Shaping a Minibinder for a Minor Capsid Protein

A tyrosine stands on one strand of the target, a minor capsid protein, with valines and arginines on the strands around it. Loops and a short helix complete the site. The binder is a 78-residue miniprotein that meets this surface with its own strands. All structures and binding outcomes here are predictions from modeled interfaces, not measurements.

Target sequence: MNGVKPIPAELLTDGAVLLTPTGSGYLRDNLDSVRIVRVSAITDYTTGRTRDCTELVMYFDCVNSSPSGTEFAAGQSLEYCGETYEVVSAELFAGEDPHHWRVKARKTGGEHI

Starting binder sequence: MEIKEAEILEIPAEKIEKELGIPVEEIIKNLPYYKDKIAKIAGIPSDYEIETAMGFVAPHEPNEDYLIIFANLRKKEQ

The tyrosine is the target's Y59, initially contacted by the binder's I8, E10, F56, I68 and F70. Each variant carries binder mutations and is compared with the parent, the best design up to that point.

The first variant combines E5Q, F56L and H60N. In the parent, E5 hydrogen bonds to target S40 and T43, F56 lies against target I7, P8, L11 and Y59, and H60 rests on target F93. Once these mutations are introduced, the predicted interaction weakens. The binder shifts, Q5 loses T43, and N60 stays on F93. L56 reaches only I7, which suggests that leucine is too small to span the hydrophobic patch.

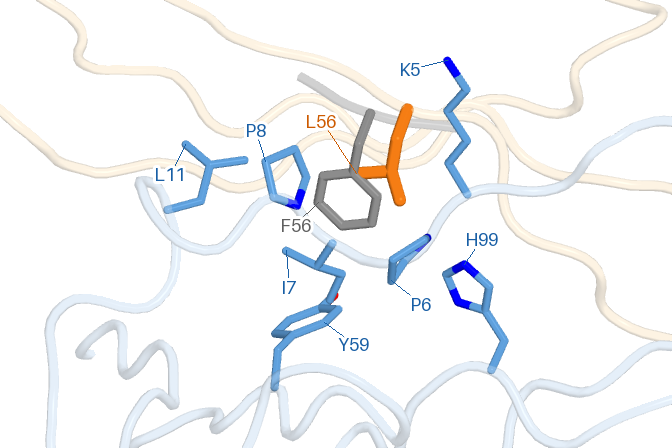
F56L near target I7, P8, L11 and Y59, with the old side chain gray, the new one orange and target residues blue. In every panel, a dashed line is a polar contact in that particular model; the text goes by what most predictions agree on, which may be fewer bonds.

E5N and H60F revisit the residues touching target S40 and F93, while E19D alters a helix position away from the target. For binding, the set is predicted to be detrimental. N5 has no steady contact, F60 still meets F93, and D19 remains uninvolved. Losing the hydrogen bonds at position 5 may contribute, but the mutations are not tested separately.

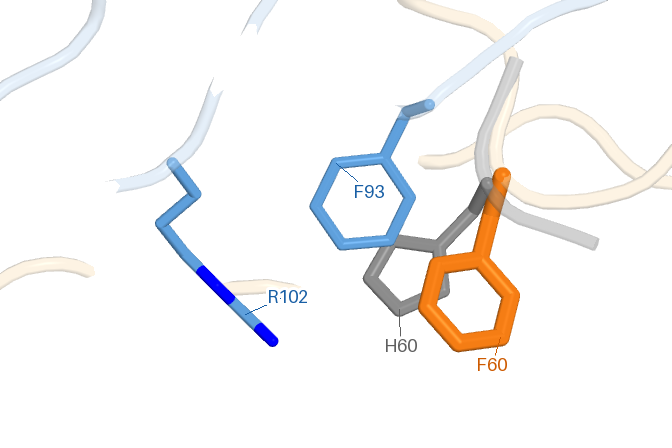
H60F beside target F93 and R102.

K4R changes a residue without a steady target contact, and M54E replaces a methionine lying against target L11. Given this pair, the model expects improved binding. R4 makes no lasting contact, but E54 keeps L11 and adds a salt bridge to target R35. Glutamate plausibly suits this spot because its methylene groups can touch the leucine while its carboxylate meets the arginine. Both mutations pass into the new parent.

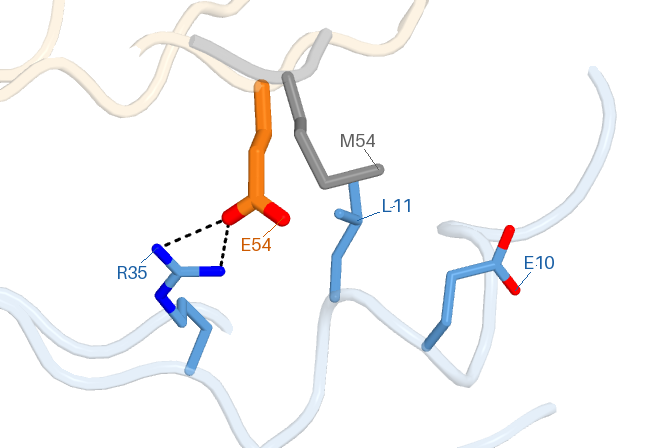
M54E with target E10, L11 and R35.

The next variant carries I8E, E10I and F56H. I8 sits against target V37, V57 and Y59, E10 hydrogen bonds to Y59 and pairs with target R102, and F56 covers the patch around target L11. Here the predicted call is that binding is sharply down. The pose moves, and E8 takes over the polar bonds to Y59 and R102 but loses V37. I10 merely leans on R102, and H56 loses Y59. Preserving a salt bridge apparently cannot make up for putting polar groups on a hydrophobic surface.

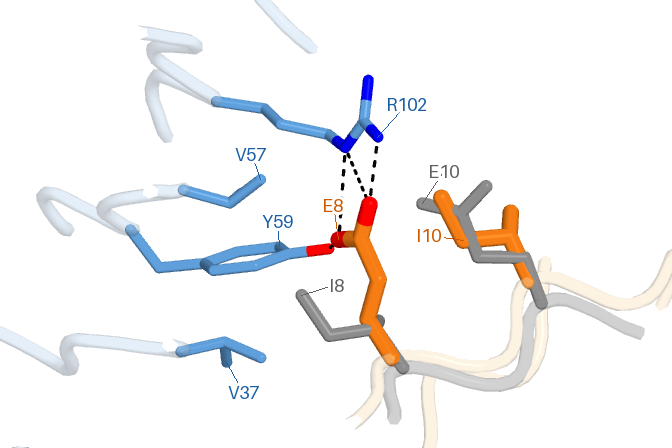
I8E and E10I among target V37, V57, Y59 and R102.

A6F enlarges a residue that grazes target V37 and R38, E54I removes the partner of target R35, and F56E replaces the ring beside target I7 and L11. With these in place, the modeled interaction weakens greatly. No reliable pose emerges, so new contacts cannot be assigned. A lost charge pair and a carboxylate on a hydrophobic patch are both plausible causes.

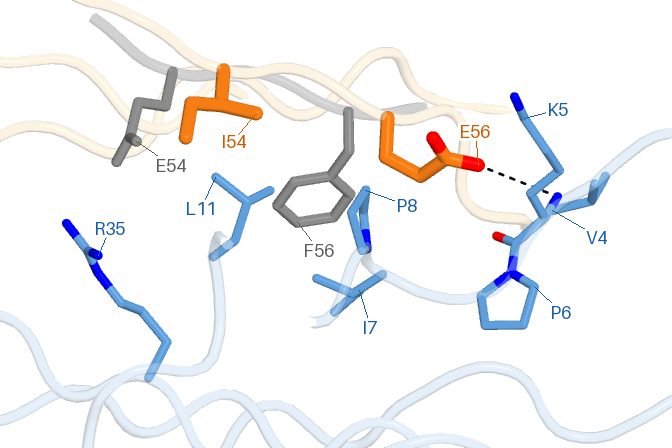
F56E and E54I with target I7, P8, L11 and R35.

E5K reverses a charge that, in the current parent, no longer has a steady target contact. It comes with A58G, at the fringe of target V4, H99 and H100, and H60G, which removes the ring on target F93. For binding, the combination is predicted to be beneficial. K5 stays free and the glycines only brush the target, but the binder's P59 gains F93 and its F56 gains H99, while contacts with target P8 and G95 fade. The glycines may let the strand settle differently around its proline. All three mutations are carried forward.

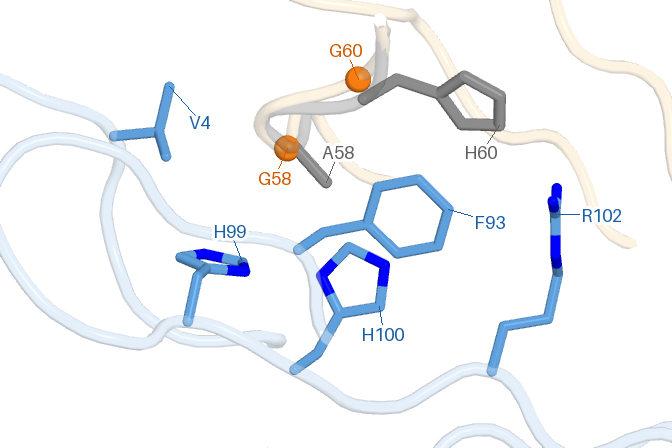
A58G and H60G near target V4, F93, H99 and H100.

M1S, N30R and I44V all change loop residues with no steady hold on the target. Given these mutations, the model expects binding to improve. The new residues make no steady contact either, so the interface contacts do not explain the gain. This variant becomes the parent.

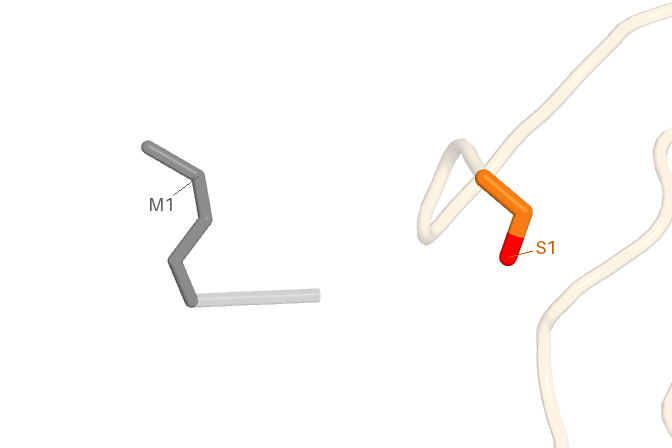
M1S, with the old binder laid onto the new pose and no target residue close enough to be drawn.

E2D shortens a side chain that hydrogen bonds to target S40, E54D shortens the partner of target R35, and F56Y adds a hydroxyl to the ring on target I7, L11 and Y59. The computed call is that binding is down by a wide margin. D2 moves to target Y45 and T46, D54 keeps its contacts, and Y56 hydrogen bonds to target H100 but leaves Y59. The hydroxyl may draw the ring out of position, though either aspartate could share the blame.

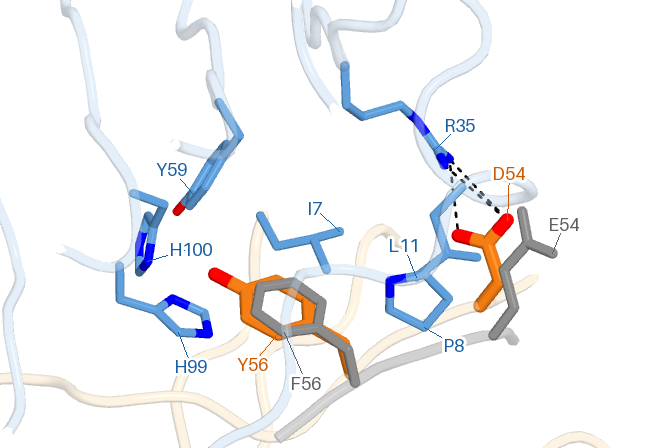
F56Y and E54D with target I7, L11, R35, Y59 and H100.

E54Q removes the charge facing target R35. Alongside it, E61R replaces a loop glutamate that rests on target F93, near the like charge of target E91. Once both are introduced, the predicted interaction persists essentially unaltered. Q54 keeps L11 and hydrogen bonds to R35, while R61 forms a salt bridge with E91 and a hydrogen bond to the backbone of target L92. One charge pair may simply offset the loss of the other. The parent is retained.

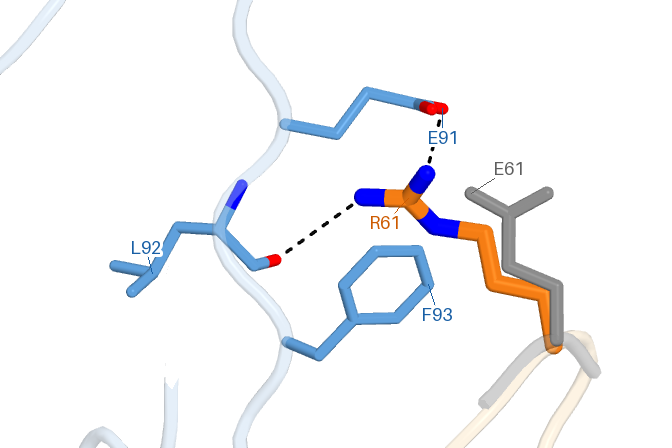
E61R beside target E91, L92 and F93.

K5E restores a glutamate at a position free of steady contacts. F56Q and F70M replace the rings that meet target Y59, with F70 also touching target R35 and V37. For binding, this set is predicted to be highly detrimental. The model cannot place the binder with confidence. Flexible side chains probably fail to supply the broad, flat surfaces of the phenylalanines.

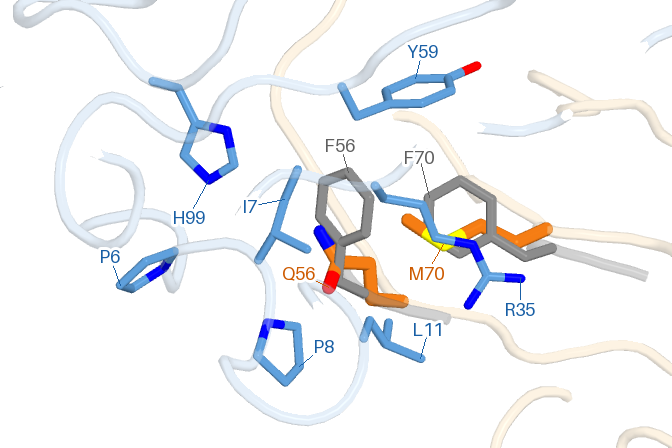
F56Q and F70M near target I7, L11, R35 and Y59.

P59E replaces the binder proline nestled among target V4, F93, A94 and H99, and E61T changes its neighbor on F93. Given these mutations, the model expects greatly diminished binding. E59 hydrogen bonds to the backbone of target G95, and T61 to that of L92 and A94, but neither touches F93. The new bonds seem a poor trade for that packing and for the rigidity of proline.

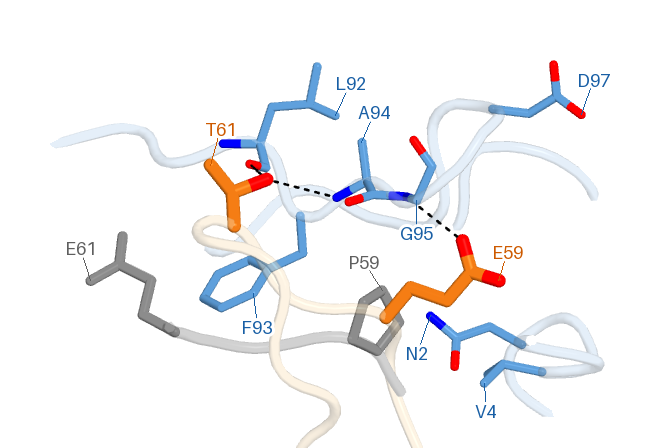
P59E and E61T with target V4, L92, F93, A94 and G95.

A6N changes the alanine at the edge of target V37 and R38, while E25D and Y48W alter residues outside the interface. Here the prediction is that binding is down. N6 hydrogen bonds to target R35 and the I36 backbone and touches V37, but the binder's E61 slips off target F93. D25 and W48 make no steady contact. The added bonds may not repay the cost of stripping water from an amide, although the distant mutations could also matter.

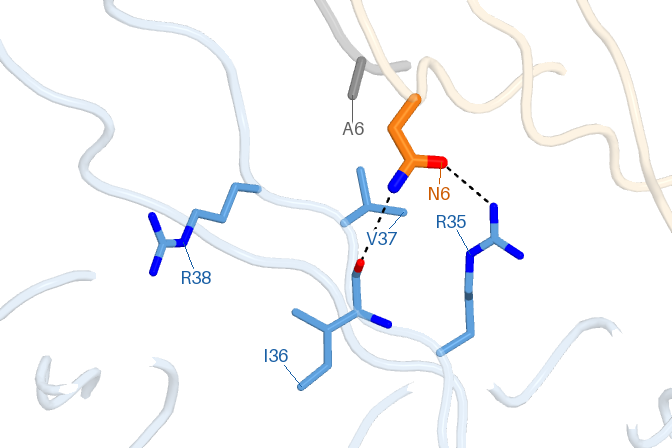
A6N beside target R35, I36, V37 and R38.

E2W replaces the hydrogen bond partner of target S40, E54D again shortens the side chain facing target R35, and G55Y enlarges a residue that skims target L11. With these introduced, the modeled interaction weakens greatly. W2 finds no steady partner, Y55 still only skims L11, and D54 keeps its salt bridge. The binder's P59 loses target V4, and its F70 loses target V37. The added bulk appears to buy no packing and may disturb the fit.

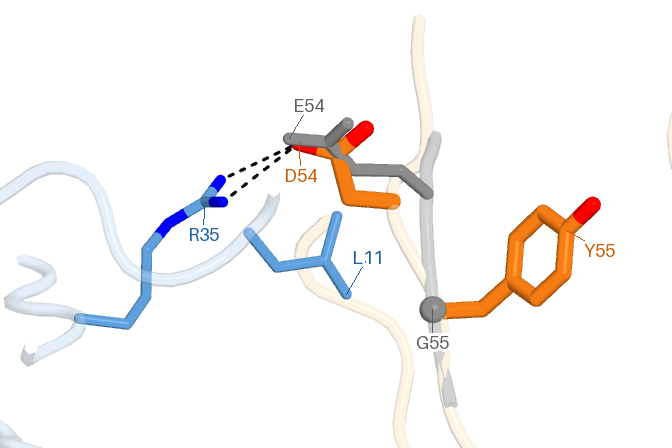
E54D and G55Y with target L11 and R35.

R4N changes a noncontacting residue, E54Q neutralizes the partner of target R35, and F70Y modifies the ring on target R35, V37 and Y59. For binding, the combination is predicted to be strongly detrimental. N4 stays free, Q54 hydrogen bonds to R35, and Y70 adds target L11, while the binder's P59 and E61 lose target V4 and F93, respectively. This time no new charge pair offsets E54Q, and the tyrosine hydroxyl gains no bond to the target; either may be costly.

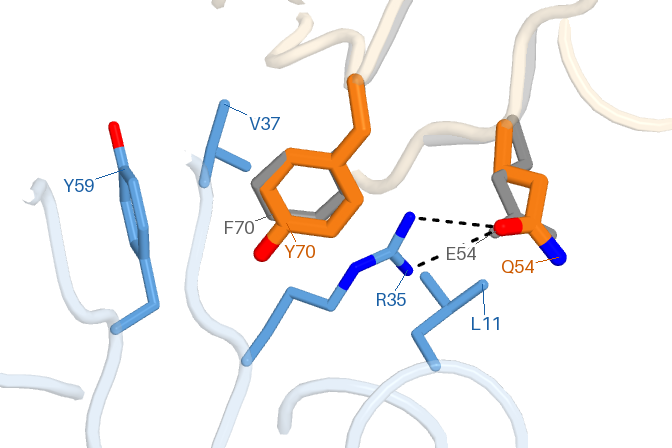
F70Y and E54Q among target L11, R35, V37 and Y59.

R4Q alters the same noncontacting arginine, E7W replaces a residue grazing target V37, and E61K reverses the charge near target E91. Given this set, the model expects much poorer binding. Q4 stays free, W7 reaches target A41, T43 and T50, and K61 remains on F93 without pairing with E91. These contacts do not account for so large a loss.

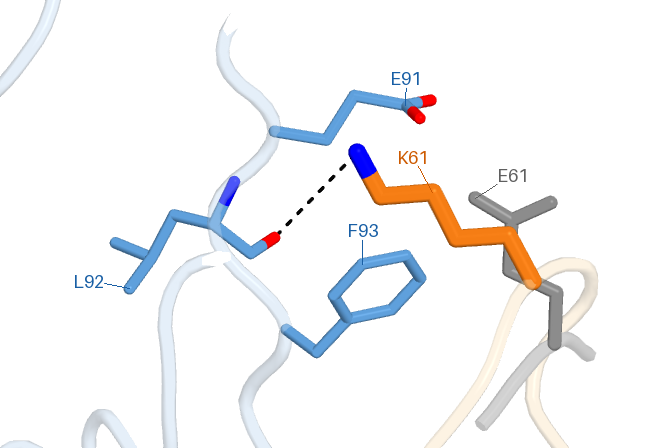
E61K near target E91, L92 and F93.

G55P stiffens the strand where it skims target L11, and P62N changes a loop residue with no steady contact. The predicted call is that binding is flat. Neither new residue gains a contact. The binder's E61 trades target F93 for a salt bridge with target R102, its F70 trades V37 for L11, and its P59 loses V4. Gains and losses seem to balance, and the parent stays.

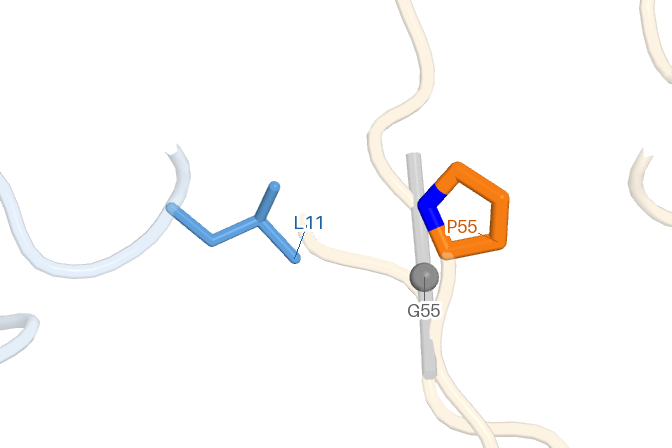
G55P beside target L11.

G60A adds a methyl group at the margin of target F93, and E61V replaces the glutamate that lies on that ring near target E91. Once they are introduced, the predicted interaction weakens. Both new residues only brush F93. Removing the like charge is evidently not enough, perhaps because valine has less reach or because the backbone favors glycine at position 60.

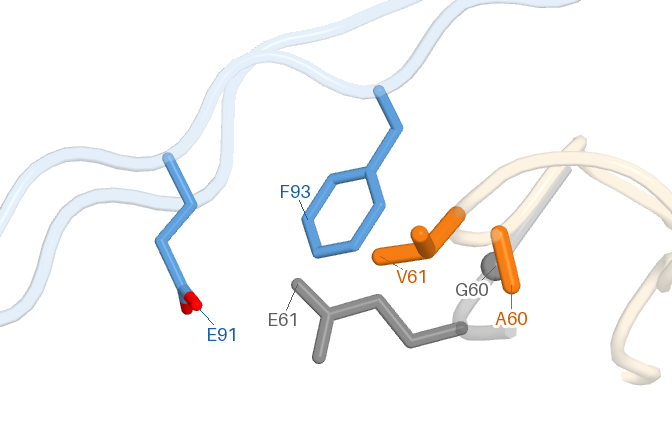
E61V and G60A with target E91 and F93.

The best design overall carries M1S, K4R, E5K, N30R, I44V, M54E, A58G and H60G. It is predicted to bind far better than the starting design, and its interface is modeled with confidence.

Final binder sequence: SEIRKAEILEIPAEKIEKELGIPVEEIIKRLPYYKDKIAKIAGVPSDYEIETAEGFVGPGEPNEDYLIIFANLRKKEQ

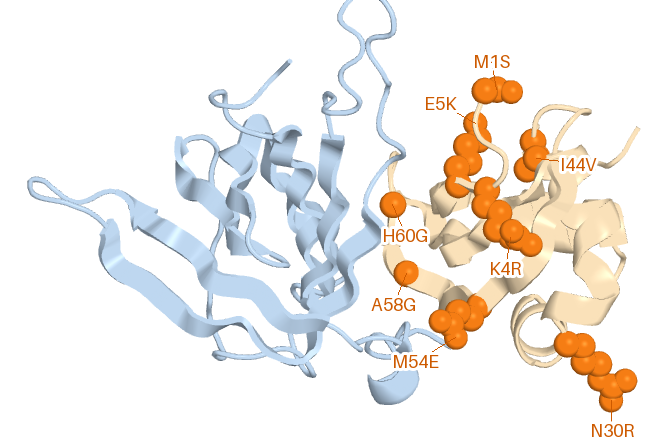
The final complex, with the target pale blue, the binder pale orange and side chains that differ from the start as orange spheres.

The predictions favor a hydrophobic core around target Y59, built from the binder's I8, F56, I68 and F70. Phenylalanine is preferred at 56, toward target I7 and L11, and at 70, toward target R35 and V37. At the rim, they favor binder glutamates: E10 for target Y59 and R102, E54 for R35, and E2 for S40. Near target F93, they favor the binder's P59 flanked by glycines, with a long side chain such as glutamate or arginine at 61.

Because the mutations come in groups, these preferences are inferences. The predictions argue against smaller or polar replacements in the core, hydroxyls on its phenylalanines, aspartate at 54, and giving up close packing for extra hydrogen bonds.